# A nanobody interface on a RelE/ParE family toxin

A lone tyrosine stands among the helical residues of the site considered here, which also takes in a strand and an arginine-bearing loop. The target was a type II toxin-antitoxin system RelE/ParE family toxin from Burkholderiales, and the binder was a 121-residue nanobody.

Target sequence: MSIKPMEGIWEVLLTETAEQDYIDIIRWTVQNFGEHQAKTYSLTLNLALATLEKSPNIIGAKQREELGARIYTLHVVRNGKKGRHIIVFCASERNTIEVLRLLHDSMDFESHL

Starting nanobody: QVQLQESGGGLEQPGGSLRLSCATSGVILSEINIGWYRQAPGKQRELVATFLPVNIKDYADFVEGRFTISRDNAKNTVYLQMNGLRPEDTAVYYCHALRLADDTDDVLEYWGQGTQVTVSS

Here is the predicted structure of the unmutated complex.
């Protein structure tokens, strides 16, 4: 059962694990590419997460039943360029999206959920 | 156009409290990095607290749990609740935002005009 017809504003919340994922991504980016690239990618992630406020079933989000009931993924993309990370989230009946993880696109999602 | 306007500064005694506000326009708060910097006389501007994406909060070590950043997306306003004020917190406090330019990966940086916080010694 997908989340409809619930148009409107979705509250996007990160789990504690997802918050740590975000921090780790930015720290790694600073270490490997410098502060400017880290600021850019931080804002890119922010925009991807903000897209979920409109609807979890919008462009790019894929239902991933093999990972669990109501699990979705959204690949981070900006201006036609894919980032290296995927947002793993679930949506609830109260128009709430819970971001479970931010994983690198090379990871085995089952072992990290 | 992006505008940031701070308010809520003033004179306070040690141990006192102040609440700073940053009214924003021309931005969507959930899509930017926004927070607070401060500059004390003779010192460089330094981070106090910032929102990273989706309500992740980052605080400078000197805050030591005394300050809390919050926001109200409906009012387009960011707050800094300052408790346990100390003389070394005396500074001009600035609202600060970063966003991506619409058509490029350029990071755009914005500063408010600042609000003075003075804690008596």
């Amino acid at each position: 059962m997908s989340i409809k017809p619930m148009e409107g504003i979705w509250e996007v919340l990160l789990t504690e694990t997802a918050e740590q994922d975000y921090i780790d991504i930015i720290r790694w980016t600073v270490q490997n590419f410098g502060e400017h690239q880290a600021k850019t990618y931080s804002l890119t992630l922010n925009l991807a997460l903000a897209t979920l406020e409109k609807s979890p079933n919008i462009i790019g989000a894929k239902q991933r039943e093999e990972l669990g009931a109501r699990i979705y993924t959204l690949h981070v993309v900006r201006n036609g360029k894919k980032g290296r990370h995927i947002i793993v989230f679930c949506a609830s009946e109260r128009n709430t999206i819970e971001v479970l993880r931010l994983l690198h696109d090379s990871m085995d999602f089952e072992s990290h959920l | 156009q992006v505008q940031l306007q701070e308010s809520g500064g003033g004179l306070e005694q040690p141990g006192g409290s102040l609440r700073l506000s940053c009214a924003t326009s021309g931005v969507i708060l959930s899509e930017i990095n926004i927070g607070w910097y401060r500059q004390a006389p003779g010192k460089q501007r330094e981070l106090v607290a910032t929102f990273l994406p989706v309500n992740i909060k980052d605080y400078a070590d000197f805050v030591e749990g005394r300050f809390t950043i919050s926001r109200d997306n409906a009012k387009n306003t960011v707050y800094l609740q300052m408790n346990g004020l100390r003389p070394e917190d005396t500074a001009v406090y600035y609202c600060h935002a970063l966003r991506l330019a619409d058509d490029t990966d350029d990071v755009l940086e914005y500063w408010g005009q600042g609000t003075q916080v003075t804690v008596s010694s």

All structures and outcomes below came from computational prediction, and none was measured in a laboratory. Residues are numbered sequentially along each chain, without an antibody numbering scheme. Swaps always refer to the binder, and each candidate was made from, and compared with, the best design so far, called the working design.

At the start, CDR2 lay against the target's tyrosine, Y22, and reached its strand at V12 and L14. CDR1 met target S42, L43, N46, L47 and E53, while CDR3 ran from target H36 along the helix to R78 in the loop.

## CDR3 along the helix and loop

The first candidate, D105N, replaced a CDR3 aspartate that packed on target T40 and formed a salt bridge with R78. The swap was predicted to be deleterious, and no reliable pose emerged. Asparagine has nearly the same shape but no charge, so the pairing with arginine probably mattered.

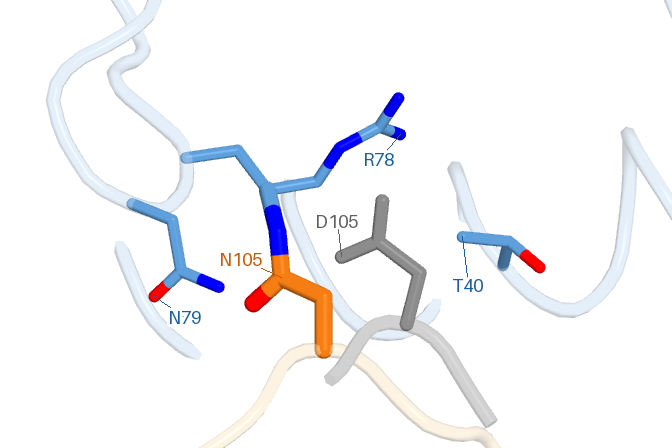
D105N near target T40, R78 and N79, with the old side chain gray, the new one orange and target residues blue. These views use one predicted model apiece and draw its polar contacts as dashes; only those that persist from model to model count as bonds in the text.

L100F enlarged a CDR3 leucine resting on target T40, L43 and R78. Its predicted effect was neutral. The ring kept these partners and reached L47, and binder E109 gained a salt bridge to target K39. However, binder A101 lost its backbone hydrogen bond to R78 and binder V107 left K39, so gains and losses may have cancelled.

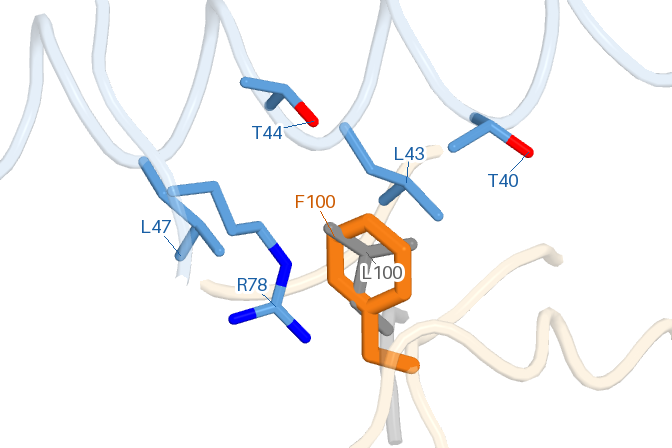
L100F beside target T40, L43, L47 and R78.

I56E/L98Y/L100P altered the same leucine, along with CDR3's L98, which packed on target K39 and L43, and CDR2's I56, which packed on target E19. Predicted affinity decreased, and the binder could not be placed with confidence. A glutamate beside E19 or a proline constraining CDR3 could be responsible, but the swaps were not separated.

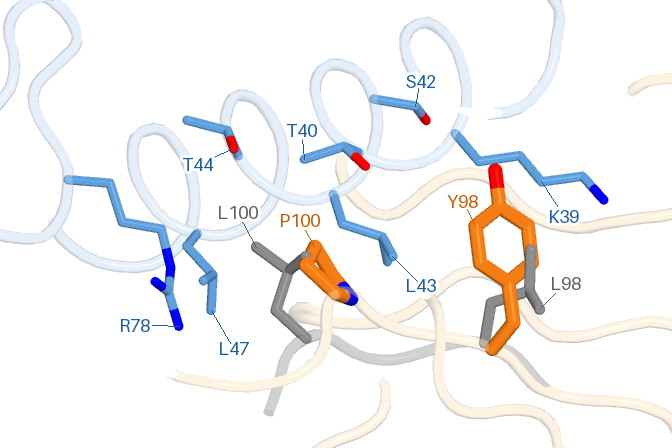
L100P and L98Y laid onto the earlier design's pose, near target K39, T40, L43 and R78.

V107L lengthened a CDR3 valine touching target H36, K39, T40 and L43. The modelled interaction got stronger, and this candidate became the working design. Leucine packed only on H36 and K39, and binder L98 lost target L43. It may have fitted the histidine ring and lysine stem better, though the contacts alone did not explain the gain.

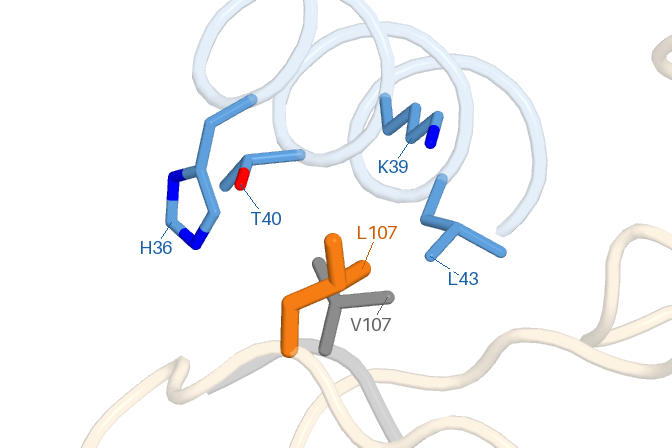
V107L with target H36, K39, T40 and L43.

## CDR1 and CDR3 on the helical face

In CDR1, N33Q extended an asparagine that hydrogen-bonded to target S42 and packed on L43. The swap was predicted to improve binding and was carried forward. Glutamine only grazed those residues in this model, leaving no evident structural reason for the benefit.

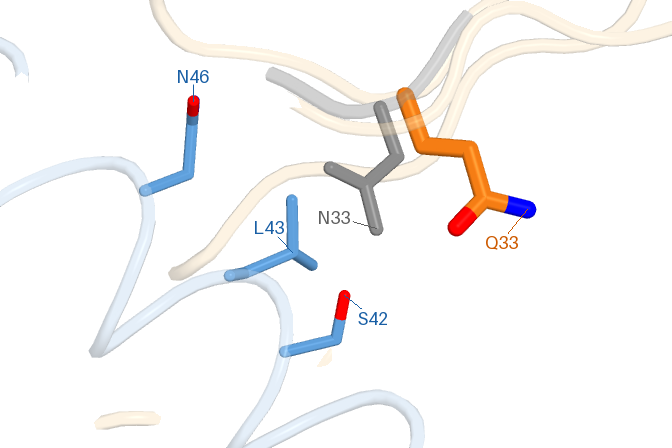
N33Q near target S42, L43 and N46.

L100V shortened the CDR3 leucine, which by then lay on target T40, L43, T44 and R78. This was predicted to be severely damaging, and it yielded no dependable pose. Since phenylalanine had been tolerated, the position probably needed a hydrophobic side chain with more reach than valine offers.

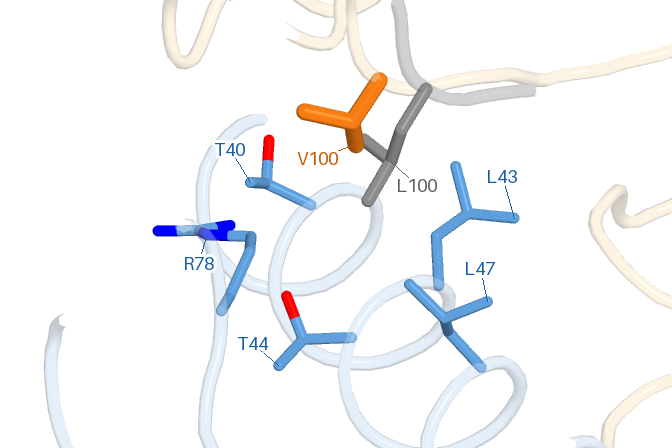
L100V facing target T40, L43, T44 and R78.

L107K put a charge in place of the leucine against target H36 and K39. Predicted affinity fell sharply, and the complex could not be modelled confidently. Repulsion from K39 was a likely cause, consistent with the uncharged valine and leucine both having been accommodated there.

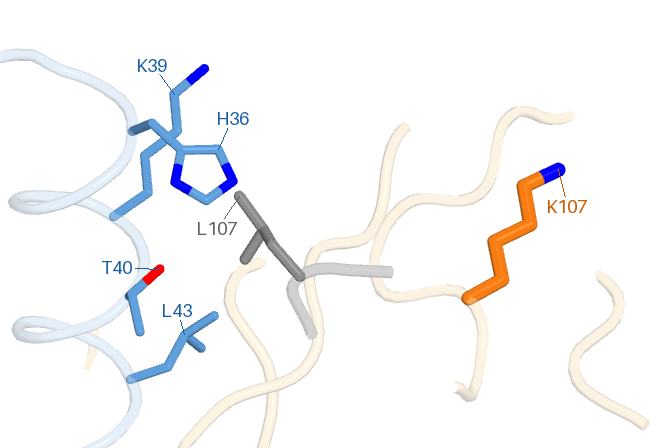
L107K laid onto the earlier design's pose, by target H36 and K39.

S30D replaced a CDR1 serine whose backbone hydrogen-bonded to target N46. The modelled interaction weakened. The backbone bond survived, but the new carboxylate sat close to target E53, and the like charges presumably repelled each other.

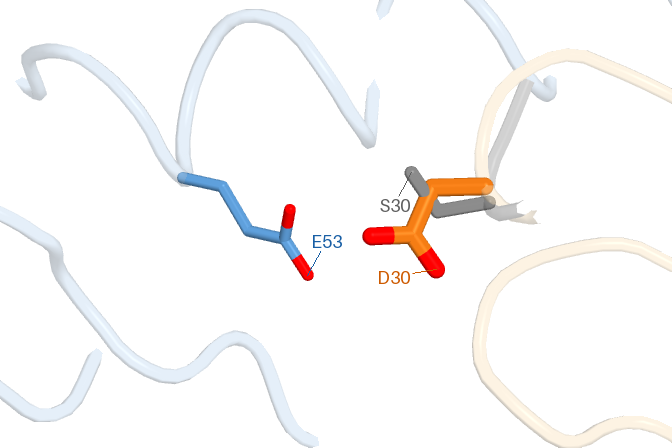
S30D next to target E53.

## CDR2 between Y22 and N46

P53S removed a CDR2 proline packed on target Y22 and N46. Predicted affinity increased greatly, and the swap entered the working design. Serine stayed on Y22 and hydrogen-bonded to N46. In CDR1, S30 exchanged its bond to target N46 for one to target E53, and Q33 engaged target S42 and L43, although binder V54 lost target L14 and L49. Either the new hydrogen bond or release from proline's rigid ring could have contributed.

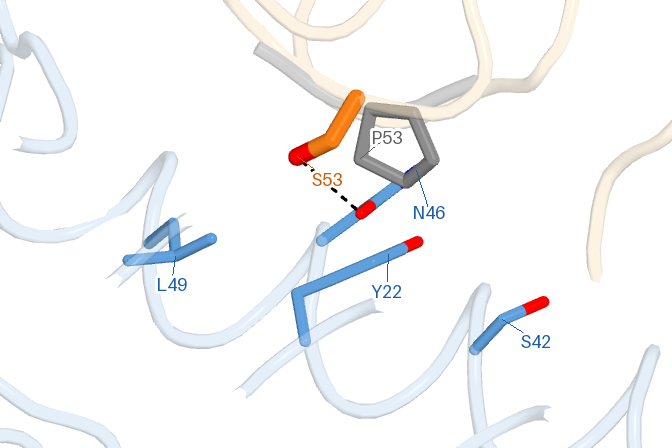
P53S among target Y22, S42, N46 and L49.

S53A helped distinguish these explanations, since it deleted the hydroxyl from the serine bonded to target N46. It was predicted to be tolerated, and serine was retained. Alanine packed on target Y22 without the bond, while binder I56 reached target I23 and binder L100 reached target L47. The earlier gain therefore probably owed more to having a small residue other than proline than to the hydroxyl.

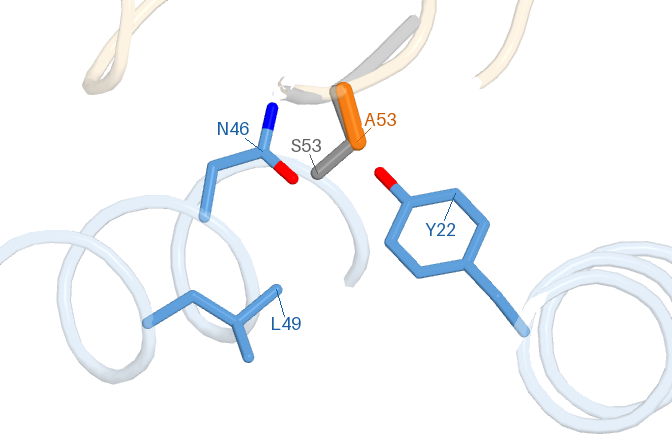
S53A with target Y22, N46 and L49.

## CDR3 beside R78 and N79

D102N neutralized a CDR3 aspartate whose backbone hydrogen-bonded to target R78. Predicted affinity was essentially unchanged, and the swap was not adopted at this stage. The asparagine made no persistent contact, and binder N55 lost its packing on target L13. Unlike binder D105, this aspartate had formed no salt bridge, which may explain why its charge was dispensable.

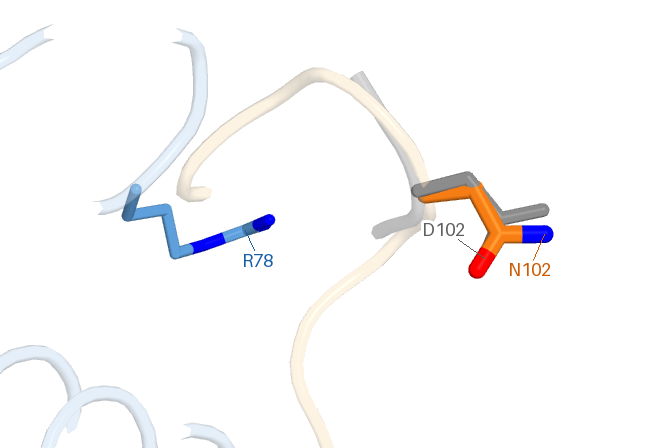
D102N near target R78.

Its neighbour, which only brushed target N79, received the same swap in D103N. This too was predicted to be neutral, and the working design stood. Asparagine lightly touched R78 and N79, suggesting a peripheral side chain.

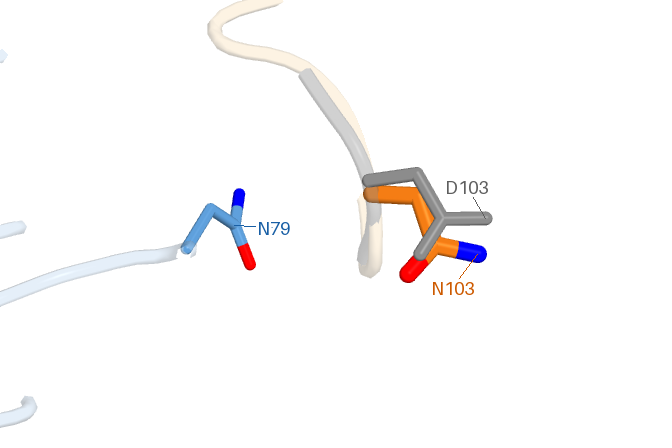
D103N near target N79.

## The strand and the flanking helices

V54F/I56V/D102N combined swaps in CDR2 and CDR3. Binder V54 had scarcely reached target V12, I56 had packed on target L14, E19 and Y22, and D102 had made its backbone bond to target R78. The combination was predicted to be advantageous and became the working design.

The new F54 spread over target V12, L14, L49, A50 and E53, V56 lay on target E19 and I23, and N102 only skimmed the loop. Binder Q33 gained a hydrogen bond to target Y22, and binder L100 reached target L47. D102N had been neutral alone, which pointed toward the CDR2 pair without crediting either member.

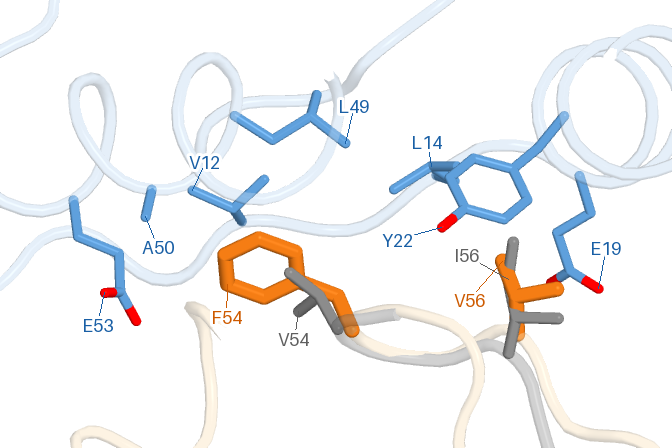
V54F and I56V with target V12, L14, E19, Y22, L49, A50 and E53.

S53P/R99Y/L107Y replaced the CDR2 serine on target Y22 and N46, a CDR3 arginine grazing target L43, and the leucine on target H36 and K39. The modelled interaction became much weaker, and the pose shifted.

Binder Y107 hydrogen-bonded to H36 and added packing on L43, Y99 remained marginal, and P53 packed on Y22 and N46. Binder D58 and Y59 engaged target R27, but CDR1 lost its contacts with target N46, L47 and E53. Proline was a plausible culprit given its earlier behaviour, although the tyrosines could not be excluded.

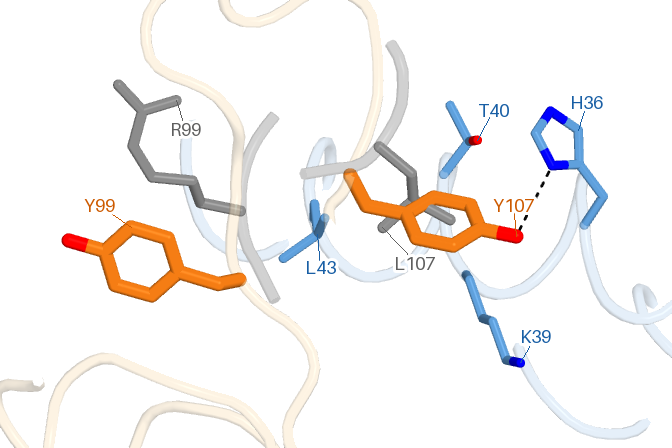
L107Y and R99Y near target H36, K39, T40 and L43.

F54I removed the CDR2 ring covering target V12, L14, L49, A50 and E53. Predicted affinity held about level, and phenylalanine was kept. Isoleucine packed only on V12, and binder Q33 lost its bond to target Y22, while binder V56 and L98 picked up target Y22 and L43, respectively. The ring's broad coverage thus appeared unnecessary, and could not by itself account for the earlier gain.

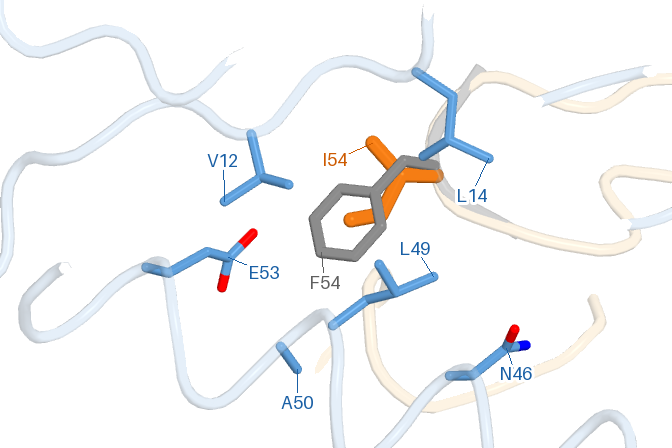
F54I facing target V12, L14, L49, A50 and E53.

L52F enlarged a CDR2 leucine that packed on target Y22 and made backbone hydrogen bonds to Y22 and N46. The swap was predicted to impair binding. Phenylalanine preserved these contacts and added target I23 and I26, but binder Q33, L100 and D103 lost contacts with target Y22, T44 and N79, respectively. Its bulk may have disturbed the seating of the other CDRs.

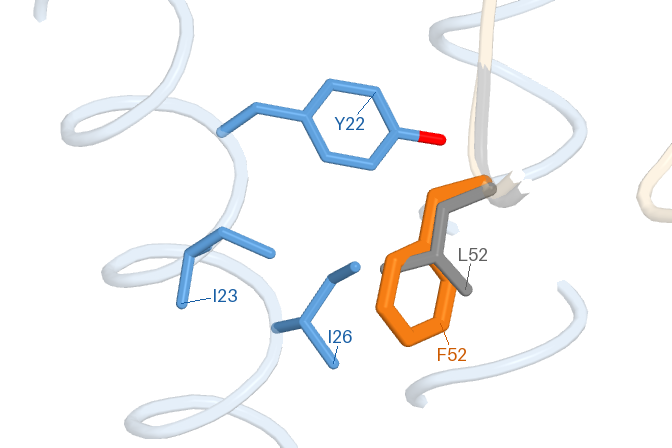
L52F against target Y22, I23 and I26.

N55R replaced a CDR2 asparagine that packed on target L13 and L14 and hydrogen-bonded to E19 and the L14 backbone. Predicted affinity decreased. Arginine stayed on L14 and bonded to the V12 backbone, but formed no salt bridge with E19. Binder Q33 and S53 also lost their bonds to target Y22 and N46. The short amide probably matched the spacing between strand and helix better.

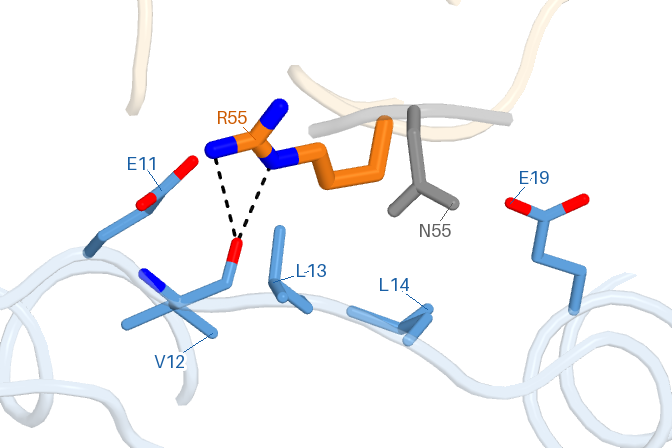
N55R near target V12, L13, L14 and E19.

## The surface around L43 and N46

Q33I/S53I/N102D spanned all three CDRs. Binder Q33 had bonded to target Y22 and S42 and packed on L43, S53 had engaged target Y22 and N46, and N102 had lightly touched the target loop. The candidate was predicted to be strongly deleterious.

Binder I33 packed on target S42 and L43, I53 moved onto target N46 and L49, and D102 regained its backbone bond to target R78. Binder I32 and L52 lost their backbone bonds to target N46 and Y22, respectively. Because position 102 had accepted either residue, the isoleucines were the likelier cause, perhaps through crowding a polar region.

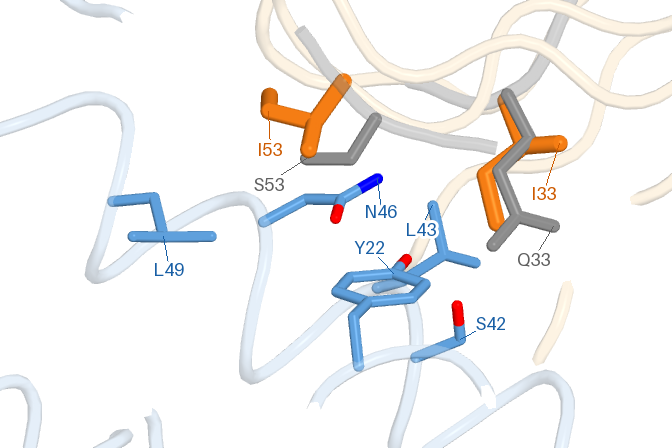
Q33I and S53I among target Y22, S42, L43, N46 and L49.

E31D/L52D/L100I changed CDR1's glutamate on target L47, the CDR2 leucine on target Y22, and the CDR3 leucine on target T40, L43, T44 and L47. Predicted affinity dropped steeply, with no trustworthy pose. Aspartate would suit the tyrosine ring poorly, and isoleucine branches near the backbone as valine does, but no single swap could be blamed.

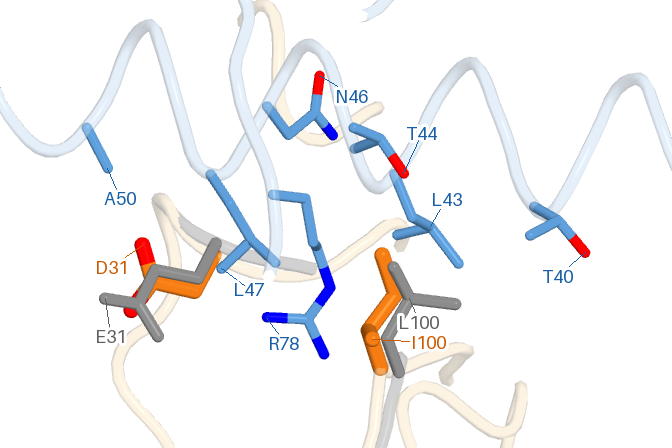
L100I and E31D laid onto the earlier design's pose, near target T40, L43, T44 and L47.

## What the target asks of a binder

The best design overall carried N33Q/P53S/V54F/I56V/D102N/V107L. Its interface was modelled with confidence, and it was predicted to bind far better than the starting nanobody.

Final nanobody: QVQLQESGGGLEQPGGSLRLSCATSGVILSEIQIGWYRQAPGKQRELVATFLSFNVKDYADFVEGRFTISRDNAKNTVYLQMNGLRPEDTAVYYCHALRLANDTDDLLEYWGQGTQVTVSS

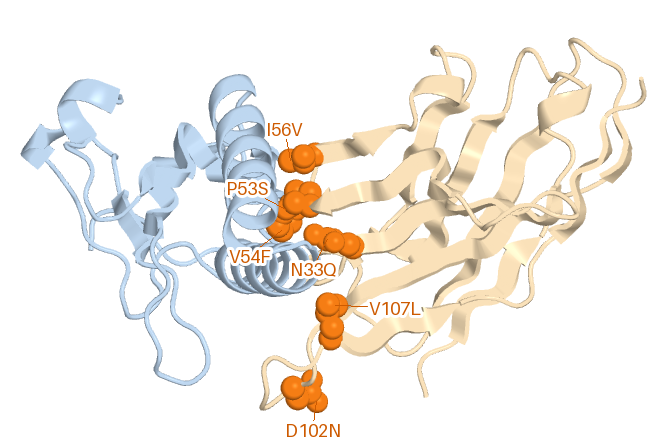
The whole final complex, with the target pale blue, the binder pale orange and side chains that differ from the start as orange spheres.

In CDR3, the predictions favored an aspartate at 105 to pair with target R78, leucine at 107 against target H36 and K39, and leucine or phenylalanine at 100 over target T40, L43 and L47. Positions 102 and 103 each accepted aspartate or asparagine.

In CDR1 and CDR2, they favored glutamine at 33, leucine at 52 and a small serine or alanine at 53, clustered around target Y22, S42 and N46. Toward the strand, position 54 accepted phenylalanine or isoleucine, while asparagine at 55 linked target L14 to E19. Valine at 56 was supported only in combination.

The predictions disfavored like charges, whether lysine at 107 beside target K39 or aspartate at 30 beside target E53. They also argued against neutralizing 105, shortening 100, proline at 53, phenylalanine at 52 and arginine at 55. Added packing was a poor guide on its own, and a side chain was best judged by whether the hydrogen bonds around target Y22 and N46 and the salt bridge to R78 held together with it.